# A Minibinder for a Bacteroidota Lipoprotein-Sorting Protein

The target is the outer membrane lipoprotein-sorting protein from Bacteroidota.

Target sequence: MKILSTLLLCLFLPAMQKNANSTEVLQRMYKRYHTTWHKSLTFNQTTERYRNDSLIKKSIWYETMVYPDLLRIDFDSVRSSGGVIFRHDSIYAFRDNKVVRATKGENELIFFLGGMYAMPFDKVLSHFAGLHYNLSKFHTSTWKGKAVYVFGAGKDGDRLNQLWIDRDKLVAVRFIKYDDGTKEEGFFEQQIPVKNAWSETKCSFYINDKILQVETYHDVKADQPVDMRIFEPAAIGK

Starting binder: MDLTREEAAERLNKKRPSALVQVIIYEAEYDPDFDDDDREYVGEILLAYAGNKDENPEFVKALYEDYTK

Structure prediction before any mutation:
């Protein structure tokens, strides 16, 4: 009887997923994207600002991103007289073509949404630790009917810093950050193909479970020429 | 909603607002029509970021003004 011996192979296919952990999943993300993620991204966005569950303002932002850590946000128009520059570990606000504030800080959303792929992998691991995401904690869950990996928490409901990763695309779809009485939560949705990777096109952000802001991206373009001087705060208004 | 004004200001001095909160504040201040209602709004965000909710408009405006000095 030669017919019965050929079909046992299918019984062993799912076992490898039971051994996933944060570092293993990050290694797969990095392998997939570290050479293929786009080097720059440009878009405009409808920005909807909320107060007490009510929409109070609609505005247009123009965003220019150069990975790993350069972002310019122009309010109302391209190369506006007002906006924000994220440059390495600094944040510069400008108004009327003048820098009006400069603070230390980084945008961790840049890191989650592509910046991690433009740095060495051991730097990625140390960066998560510096953001207080405990990569020794991990579980799987579902998000809107789709399978996800979760870094930083061992089960749903844990009040720990955590990043949620779509299992199929291996991109960030949600983060939760707890900080001494504050809960920040963000969702990254409606992913579109962009060259050899992805971009979200809808983001929503909450503080202490209240909606603050909804962003919708338009006209997303990868790897367009970028004048790098736009990220220099000393060049504002000149 | 259990922080005094001084406790909220101390928390904000010890830690930076997130990048998202900073951009929200900067966009609000960019508006040429930025008024007392906008100051209350920003003060409410700062207080929520400090970890409580306060519905007293004079308190949240005062918090905003202390933060931006």
């Amino acid at each position: 009887m030669k017919i019965l011996s050929t079909l046992l192979l299918c019984l062993f296919l799912p076992a490898m997923q039971k051994n996933a952990n944060s570092t293993e999943v990050l290694q797969r993300m990095y392998k997939r994207y570290h050479t293929t993620w786009h080097k720059s991204l440009t878009f405009n966005q409808t920005t909807e600002r909320y107060r007490n569950d009510s929409l109070i303002k609609k505005s247009i932002w123009y965003e220019t991103m150069v990975y790993p850590d350069l972002l310019r946000i122009d309010f109302d128009s391209v190369r506006s007289s007002g906006g924000v520059i994220f440059r390495h570990d600094s944040i510069y606000a400008f108004r009327d073509n003048k820098v009006v504030r400069a603070t230390k800080g980084e945008n961790e959303l840049i890191f989650f949404l592509g910046g991690m792929y433009a740095m060495p992998f051991d730097k990625v691991l140390s960066h998560f630790a510096g953001l207080h995401y405990n990569l020794s904690k991990f579980h799987t869950s579902t998000w809107k009917g789709k399978a996800v990996y979760v870094f930083g928490a061992g089960k749903d409901g844990d009040r720990l810093n955590q990043l949620w990763i779509d299992r199929d695309k291996l991109v960030a779809v949600r983060f939760i950050k707890y900080d001494d009485g504050t809960k920040e939560e963000g969702f990254f949705e409606q992913q579109i193909p962009v060259k050899n990777a992805w971009s979200e096109t809808k983001c929503s952000f909450y503080i202490n479970d209240k909606i603050l802001q909804v962003e919708t991206y338009h006209d997303v373009k990868a790897d367009q020429p970028v004048d790098m001087r736009i990220f220099e705060p000393a060049a504002i208004g000149k | 909603m259990d922080l005094t004004r001084e406790e909220a200001a101390e928390r904000l001095n010890k830690k930076r607002p997130s990048a998202l909160v900073q951009v929200i504040i900067y966009e609000a201040e960019y508006d040429p029509d930025f008024d007392d209602d906008d100051r209350e709004y920003v003060g409410e965000i700062l207080l929520a970021y400090a970890g409580n909710k306060d519905e007293n408009p004079e308190f949240v405006k005062a918090l905003y003004e202390d933060y931006t000095k």

Every structure and every statement about binding here comes from computation, not from experiment.

## 1. A50S + K53L

A50S + K53L leaves predicted affinity essentially unchanged. Neither binder position, one in helix 3 and one in the following loop, holds a lasting contact with the target before or after substitution. The starting design remains the incumbent, the best so far and the basis for the next trial.

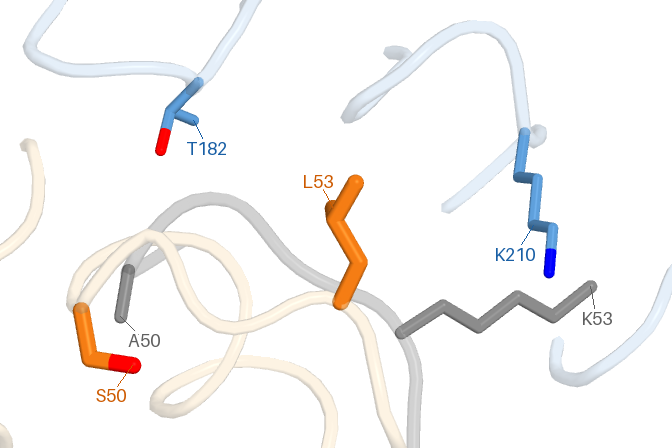
A50S and K53L with target Thr182 and Lys210, showing old side chains in gray, new ones in orange and target residues in blue. Each close-up shows one of several predicted models, with close polar atoms joined by dashes; only those that persist from model to model count as bonds in the text.

## 2. E29F + Y30H

With E29F + Y30H, predicted affinity decreases. In helix 2, phenylalanine cannot replace the salt bridge from Glu29 to target Arg101. Tyr30 rests against target Phe75 and Gly82, whereas the smaller histidine only grazes target Arg95. Either loss could be responsible.

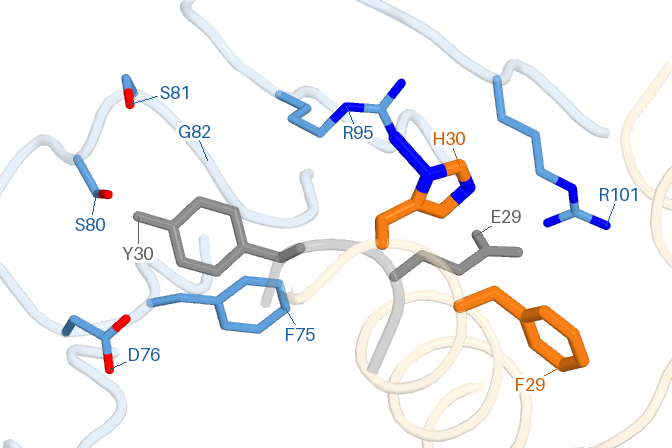
E29F and Y30H with target Phe75, Gly82, Arg95 and Arg101.

## 3. K15R + S18Y

The loop substitutions K15R + S18Y decrease predicted affinity. Arg15 lies against target Asp180, abandoning the lysine's salt bridge to target Asp179. Tyr18 trades the serine's hydrogen bond to target Glu184 for packing against target Leu109, Phe175, Glu184 and Phe205. Broader contact apparently does not repay two lost polar interactions.

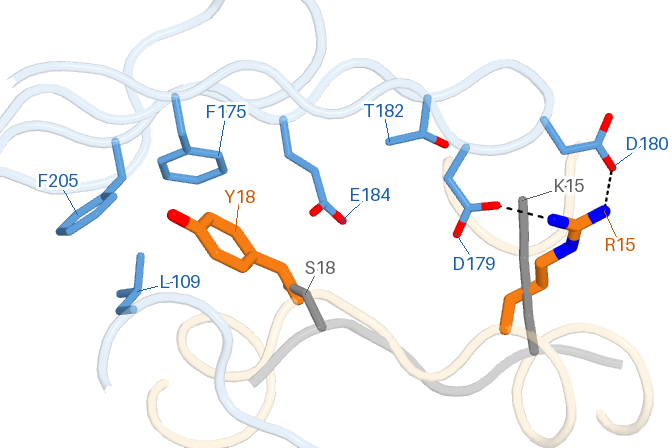
K15R and S18Y with target Leu109, Phe175, Asp179, Asp180, Glu184 and Phe205.

## 4. S18R + E44K

For S18R + E44K, predicted affinity decreases. Arg18 forms salt bridges with target Asp179 and Glu184 but brings positive charge close to target Lys177. Reversing the charge of Glu44 in helix 3 removes its bridge to target Arg51, and binder Glu40 loses its own. These costs may outweigh the new pairs.

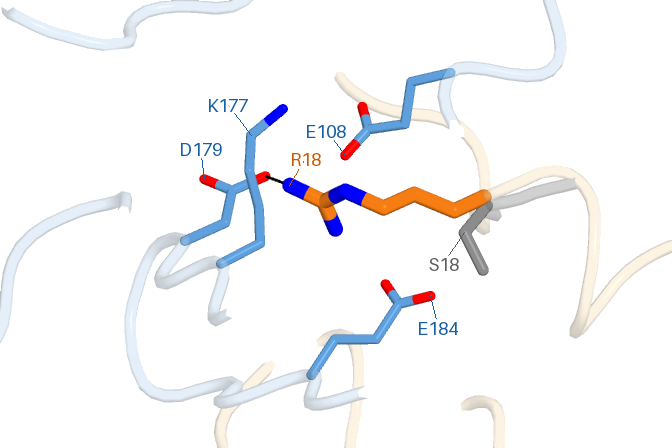
S18R with target Lys177, Asp179 and Glu184.

## 5. Q22M + E44V

Q22M + E44V brings a decrease in predicted affinity. In helix 2, Met22 touches target Ile91 but forfeits the glutamine's hydrogen bond to target Thr103. Uncharged Val44 cannot pair with target Arg51, and binder Lys15 loses its bridge to target Asp179. The new nonpolar contact seems insufficient compensation.

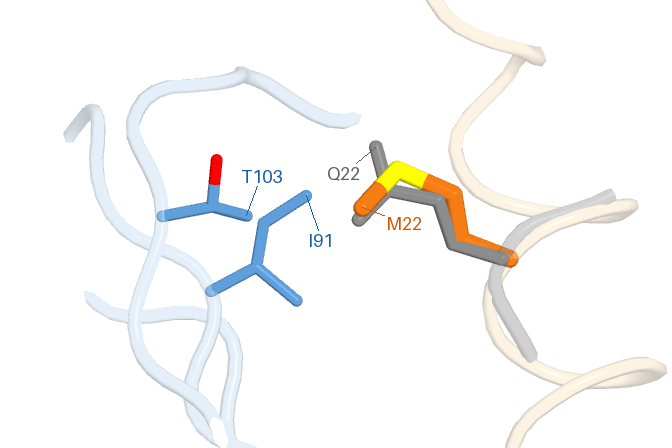
Q22M with target Ile91 and Thr103.

## 6. S18H + E27M

After S18H + E27M, predicted affinity decreases. His18 touches target Glu184 without the serine's hydrogen bond. In helix 2, Glu27 hydrogen-bonds to target Ser59 and Trp61 while lying against target Trp61 and Phe75; methionine, lacking the carboxylate, keeps only the Phe75 contact. The missing hydrogen bonds are a plausible cause.

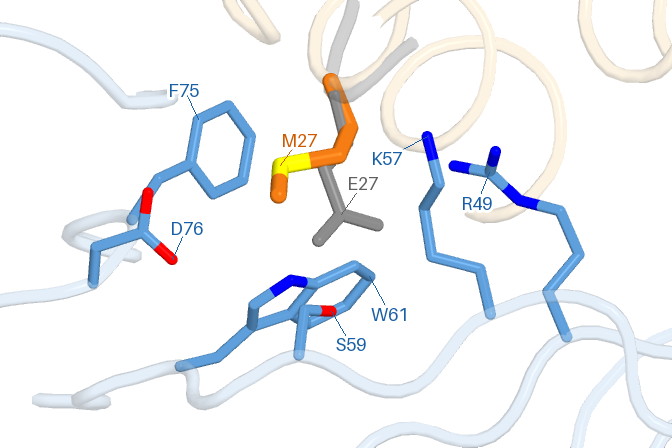
E27M with target Ser59, Trp61 and Phe75.

## 7. A28D + Y49N

A28D + Y49N decreases predicted affinity, although Asp28 in helix 2 gains salt bridges to target Arg49 and Lys57. In helix 3, the short Asn49 scarcely reaches target Thr182, where the tyrosine rests, and binder Glu40 loses its bridge to target Arg51. New charge pairs do not guarantee a net gain.

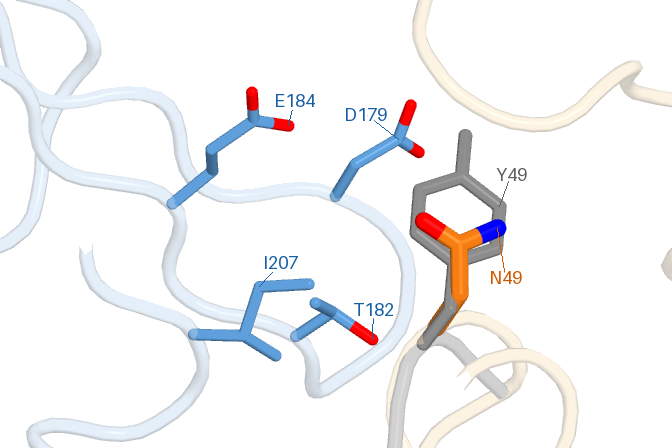
Y49N with target Thr182, Glu184 and Ile207.

## 8. Y41F + L47N

With Y41F + L47N, predicted affinity increases, and this design becomes the incumbent. Both positions lie in helix 3. Phe41 preserves ring packing against target Arg49, Arg51 and Ile56 while shedding a hydrogen bond to the backbone of target Tyr50. Neither Leu47 nor Asn47 engages the target consistently. The hydroxyl appears dispensable, but the contacts do not explain the gain, and neither substitution can be credited alone.

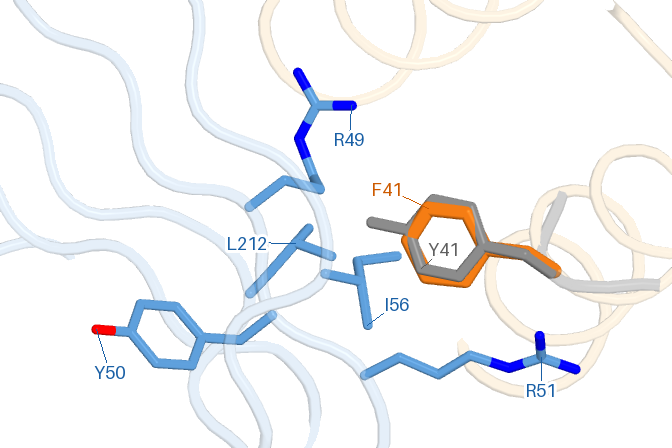
Y41F with target Arg49, Tyr50, Arg51 and Ile56.

## 9. E27D + T68V

Under E27D + T68V, predicted affinity holds roughly steady, and the incumbent stays. The shorter Asp27 loses the hydrogen bond to target Ser59 but keeps the incumbent's contacts with target Arg49, Trp61 and Phe75. It also takes over a salt bridge to target Lys57 from binder Asp31. In helix 4, Val68 retains little of the threonine's contact with target Arg101.

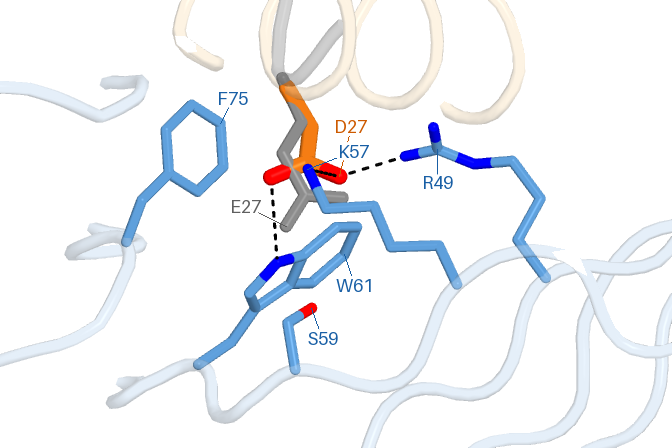
E27D with target Arg49, Lys57, Ser59, Trp61 and Phe75.

## 10. Y30F + F41V

Y30F + F41V produces a decrease in predicted affinity. Phe30 still meets target Phe75 and Gly82 but lacks the incumbent's hydrogen bond to target Asp76 and contact with target Arg95. Val41 no longer reaches target Arg49, and binder Asp37 loses its bridge to target Arg51. The hydroxyl at 30, the ring at 41, or both may matter.

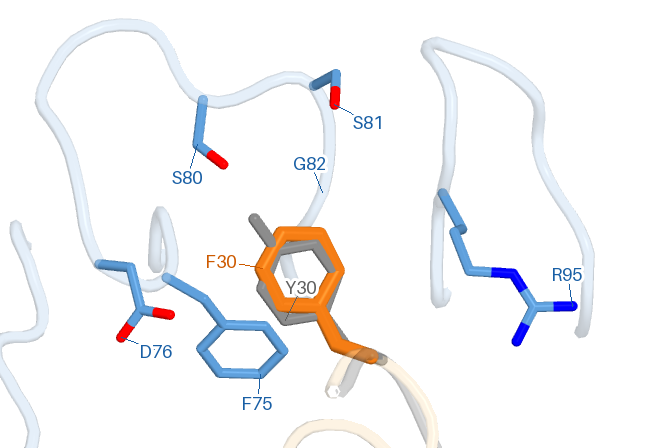
Y30F with target Phe75, Asp76, Gly82 and Arg95.

## 11. D37Q + F41H

D37Q + F41H makes no appreciable difference to predicted affinity and is not retained. In helix 3, Gln37 replaces a salt bridge to target Arg51 with hydrogen bonds. His41 keeps the phenylalanine's packing partners and hydrogen-bonds to the backbone of target Tyr50, suggesting that a polar ring can also serve here.

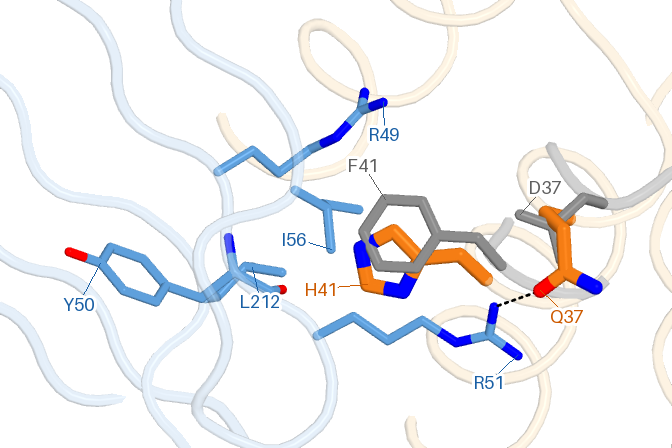
D37Q and F41H with target Arg49, Tyr50, Arg51 and Ile56.

## 12. Y26L + E40K

Following Y26L + E40K, predicted affinity decreases. Leu26 in helix 2 touches target Val84, Ala93 and Arg101, as the tyrosine does. Lys40 in helix 3 gives up the glutamate's salt bridge to target Arg51, and the bridge from binder Asp37 disappears too. The contacts point toward the charge reversal, though it is not tested separately.

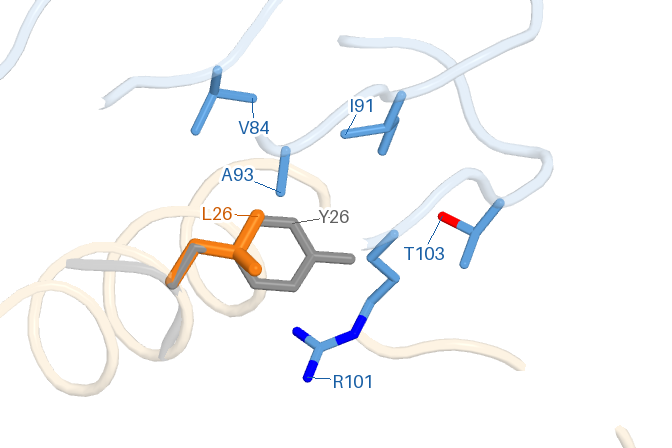
Y26L with target Val84, Ala93 and Arg101.

## 13. E40D + F41D

E40D + F41D decreases predicted affinity. Asp40 keeps its charge but, one methylene shorter, hardly reaches target Arg51. Asp41 bridges to that arginine yet loses the ring's contact with target Arg49. Binder Glu27 and Asp37 also lose salt bridges, while binder Asp38 gains one. This basic patch seems to need reach and packing as well as opposite charge.

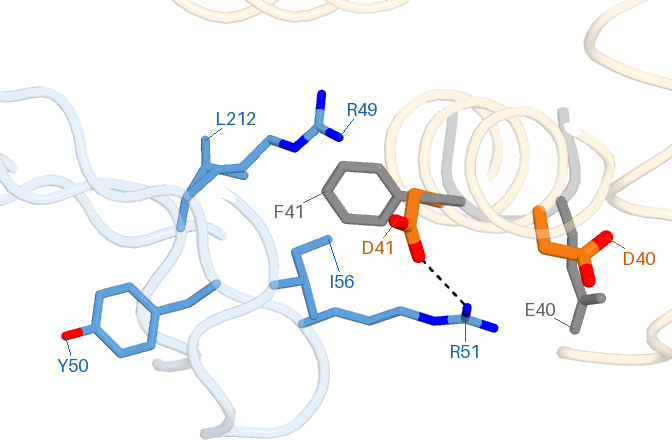
E40D and F41D with target Arg49, Arg51 and Ile56.

## 14. L20Y + E27D

L20Y + E27D increases predicted affinity and gives a new incumbent. In helix 2, Leu20 touches only target Phe205; tyrosine also reaches target Leu109 and Phe175 and hydrogen-bonds to target Glu184. A ring tipped with a hydroxyl suits such a nonpolar patch beside an acid. Asp27 again pairs with target Arg49 and Lys57. The neutral result of trial 9 suggests a role for Tyr20, but neither substitution is isolated.

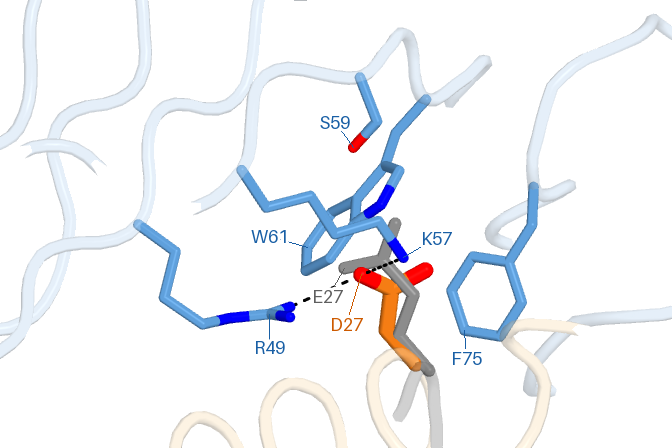
E27D with target Arg49, Lys57, Ser59, Trp61 and Phe75.

## 15. S18W + A48N

With S18W + A48N, predicted affinity decreases sharply. In the incumbent, Ser18 hydrogen-bonds to target Lys177 and Glu184, and Ala48 in helix 3 makes a backbone hydrogen bond to target Thr182. The variant cannot be placed reliably on the target, so its contacts are unknown. Tryptophan may be too bulky for the serine's role, consistent with trials 3, 4 and 6.

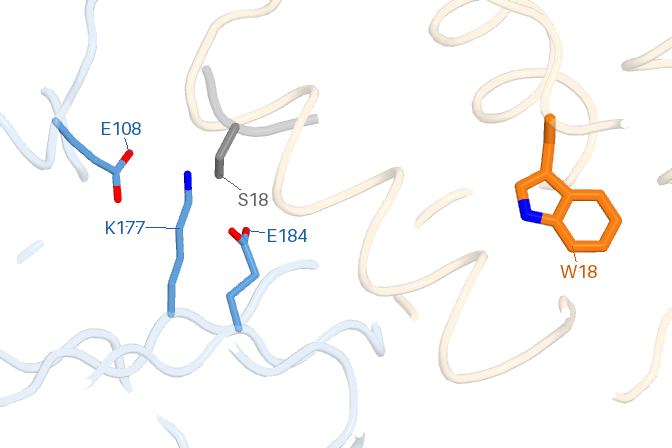
S18W, superimposed on the incumbent's pose, with target Glu108, Lys177 and Glu184.

## 16. K15Y + D27L

K15Y + D27L causes a large decrease in predicted affinity. Tyr15 touches target Asp180 instead of Asp179. Leu27 nestles against target Trp61, Ile73, Phe75 and Val84 but sacrifices both salt bridges and the hydrogen bond to Trp61. Binder Ala48 and Tyr49 also lose backbone hydrogen bonds to target Thr182. As in trial 6, a nonpolar side chain seems a poor replacement for the carboxylate.

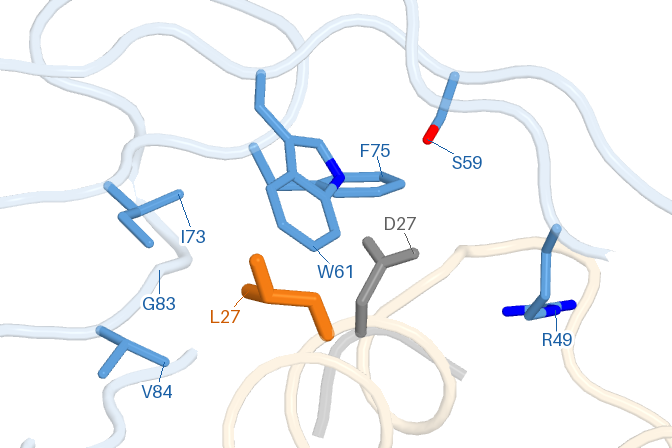
D27L with target Arg49, Trp61, Ile73, Phe75 and Val84.

## The final design and what the target favors

The best design comes from trial 14 and carries L20Y + E27D + Y41F + L47N. Its interface is modelled with confidence, and its predicted affinity is far above that of the starting binder.

Final binder: MDLTREEAAERLNKKRPSAYVQVIIYDAEYDPDFDDDDREFVGEILNAYAGNKDENPEFVKALYEDYTK

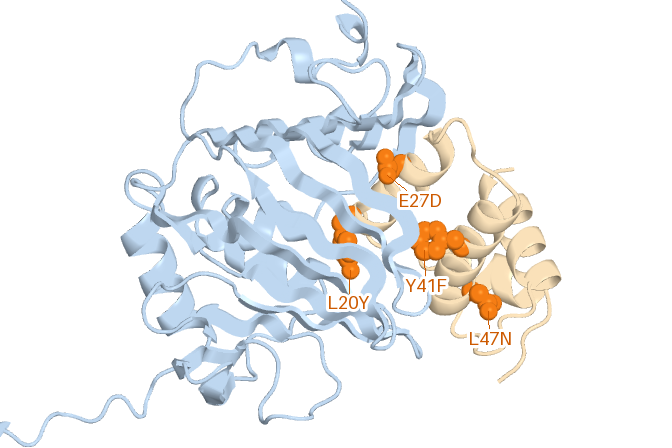
The final complex, with the target in pale blue, the binder in pale orange and side chains that differ from the start as orange spheres.

The predictions favor a hydrophobic face on binder helix 2. Ala19, Val23 and Tyr26 cover the target surface around Phe75, Val84 and Phe86, while Ile24 meets target Leu212. On the same helix, they favor side chains that combine packing with polar bonds: tyrosine at 20, reaching target Phe175 and Glu184, and an acid at 27, beside target Arg49, Lys57 and Trp61. Binder Glu29 and Tyr30 appear worth keeping.

On helix 3, they favor a ring at 41 against target Arg49, Arg51 and Ile56, glutamates at 40 and 44 to pair with that Arg51, and tyrosine at 49. In the binder loop before helix 2, they favor Lys15 and a small, hydrogen-bonding Ser18.

Because every trial pairs two substitutions, these preferences remain inferences. The predictions argue against bulk at binder position 18, nonpolar residues at 27, removing the ring at 41, and shortening, neutralizing or reversing the glutamates that face target Arg51.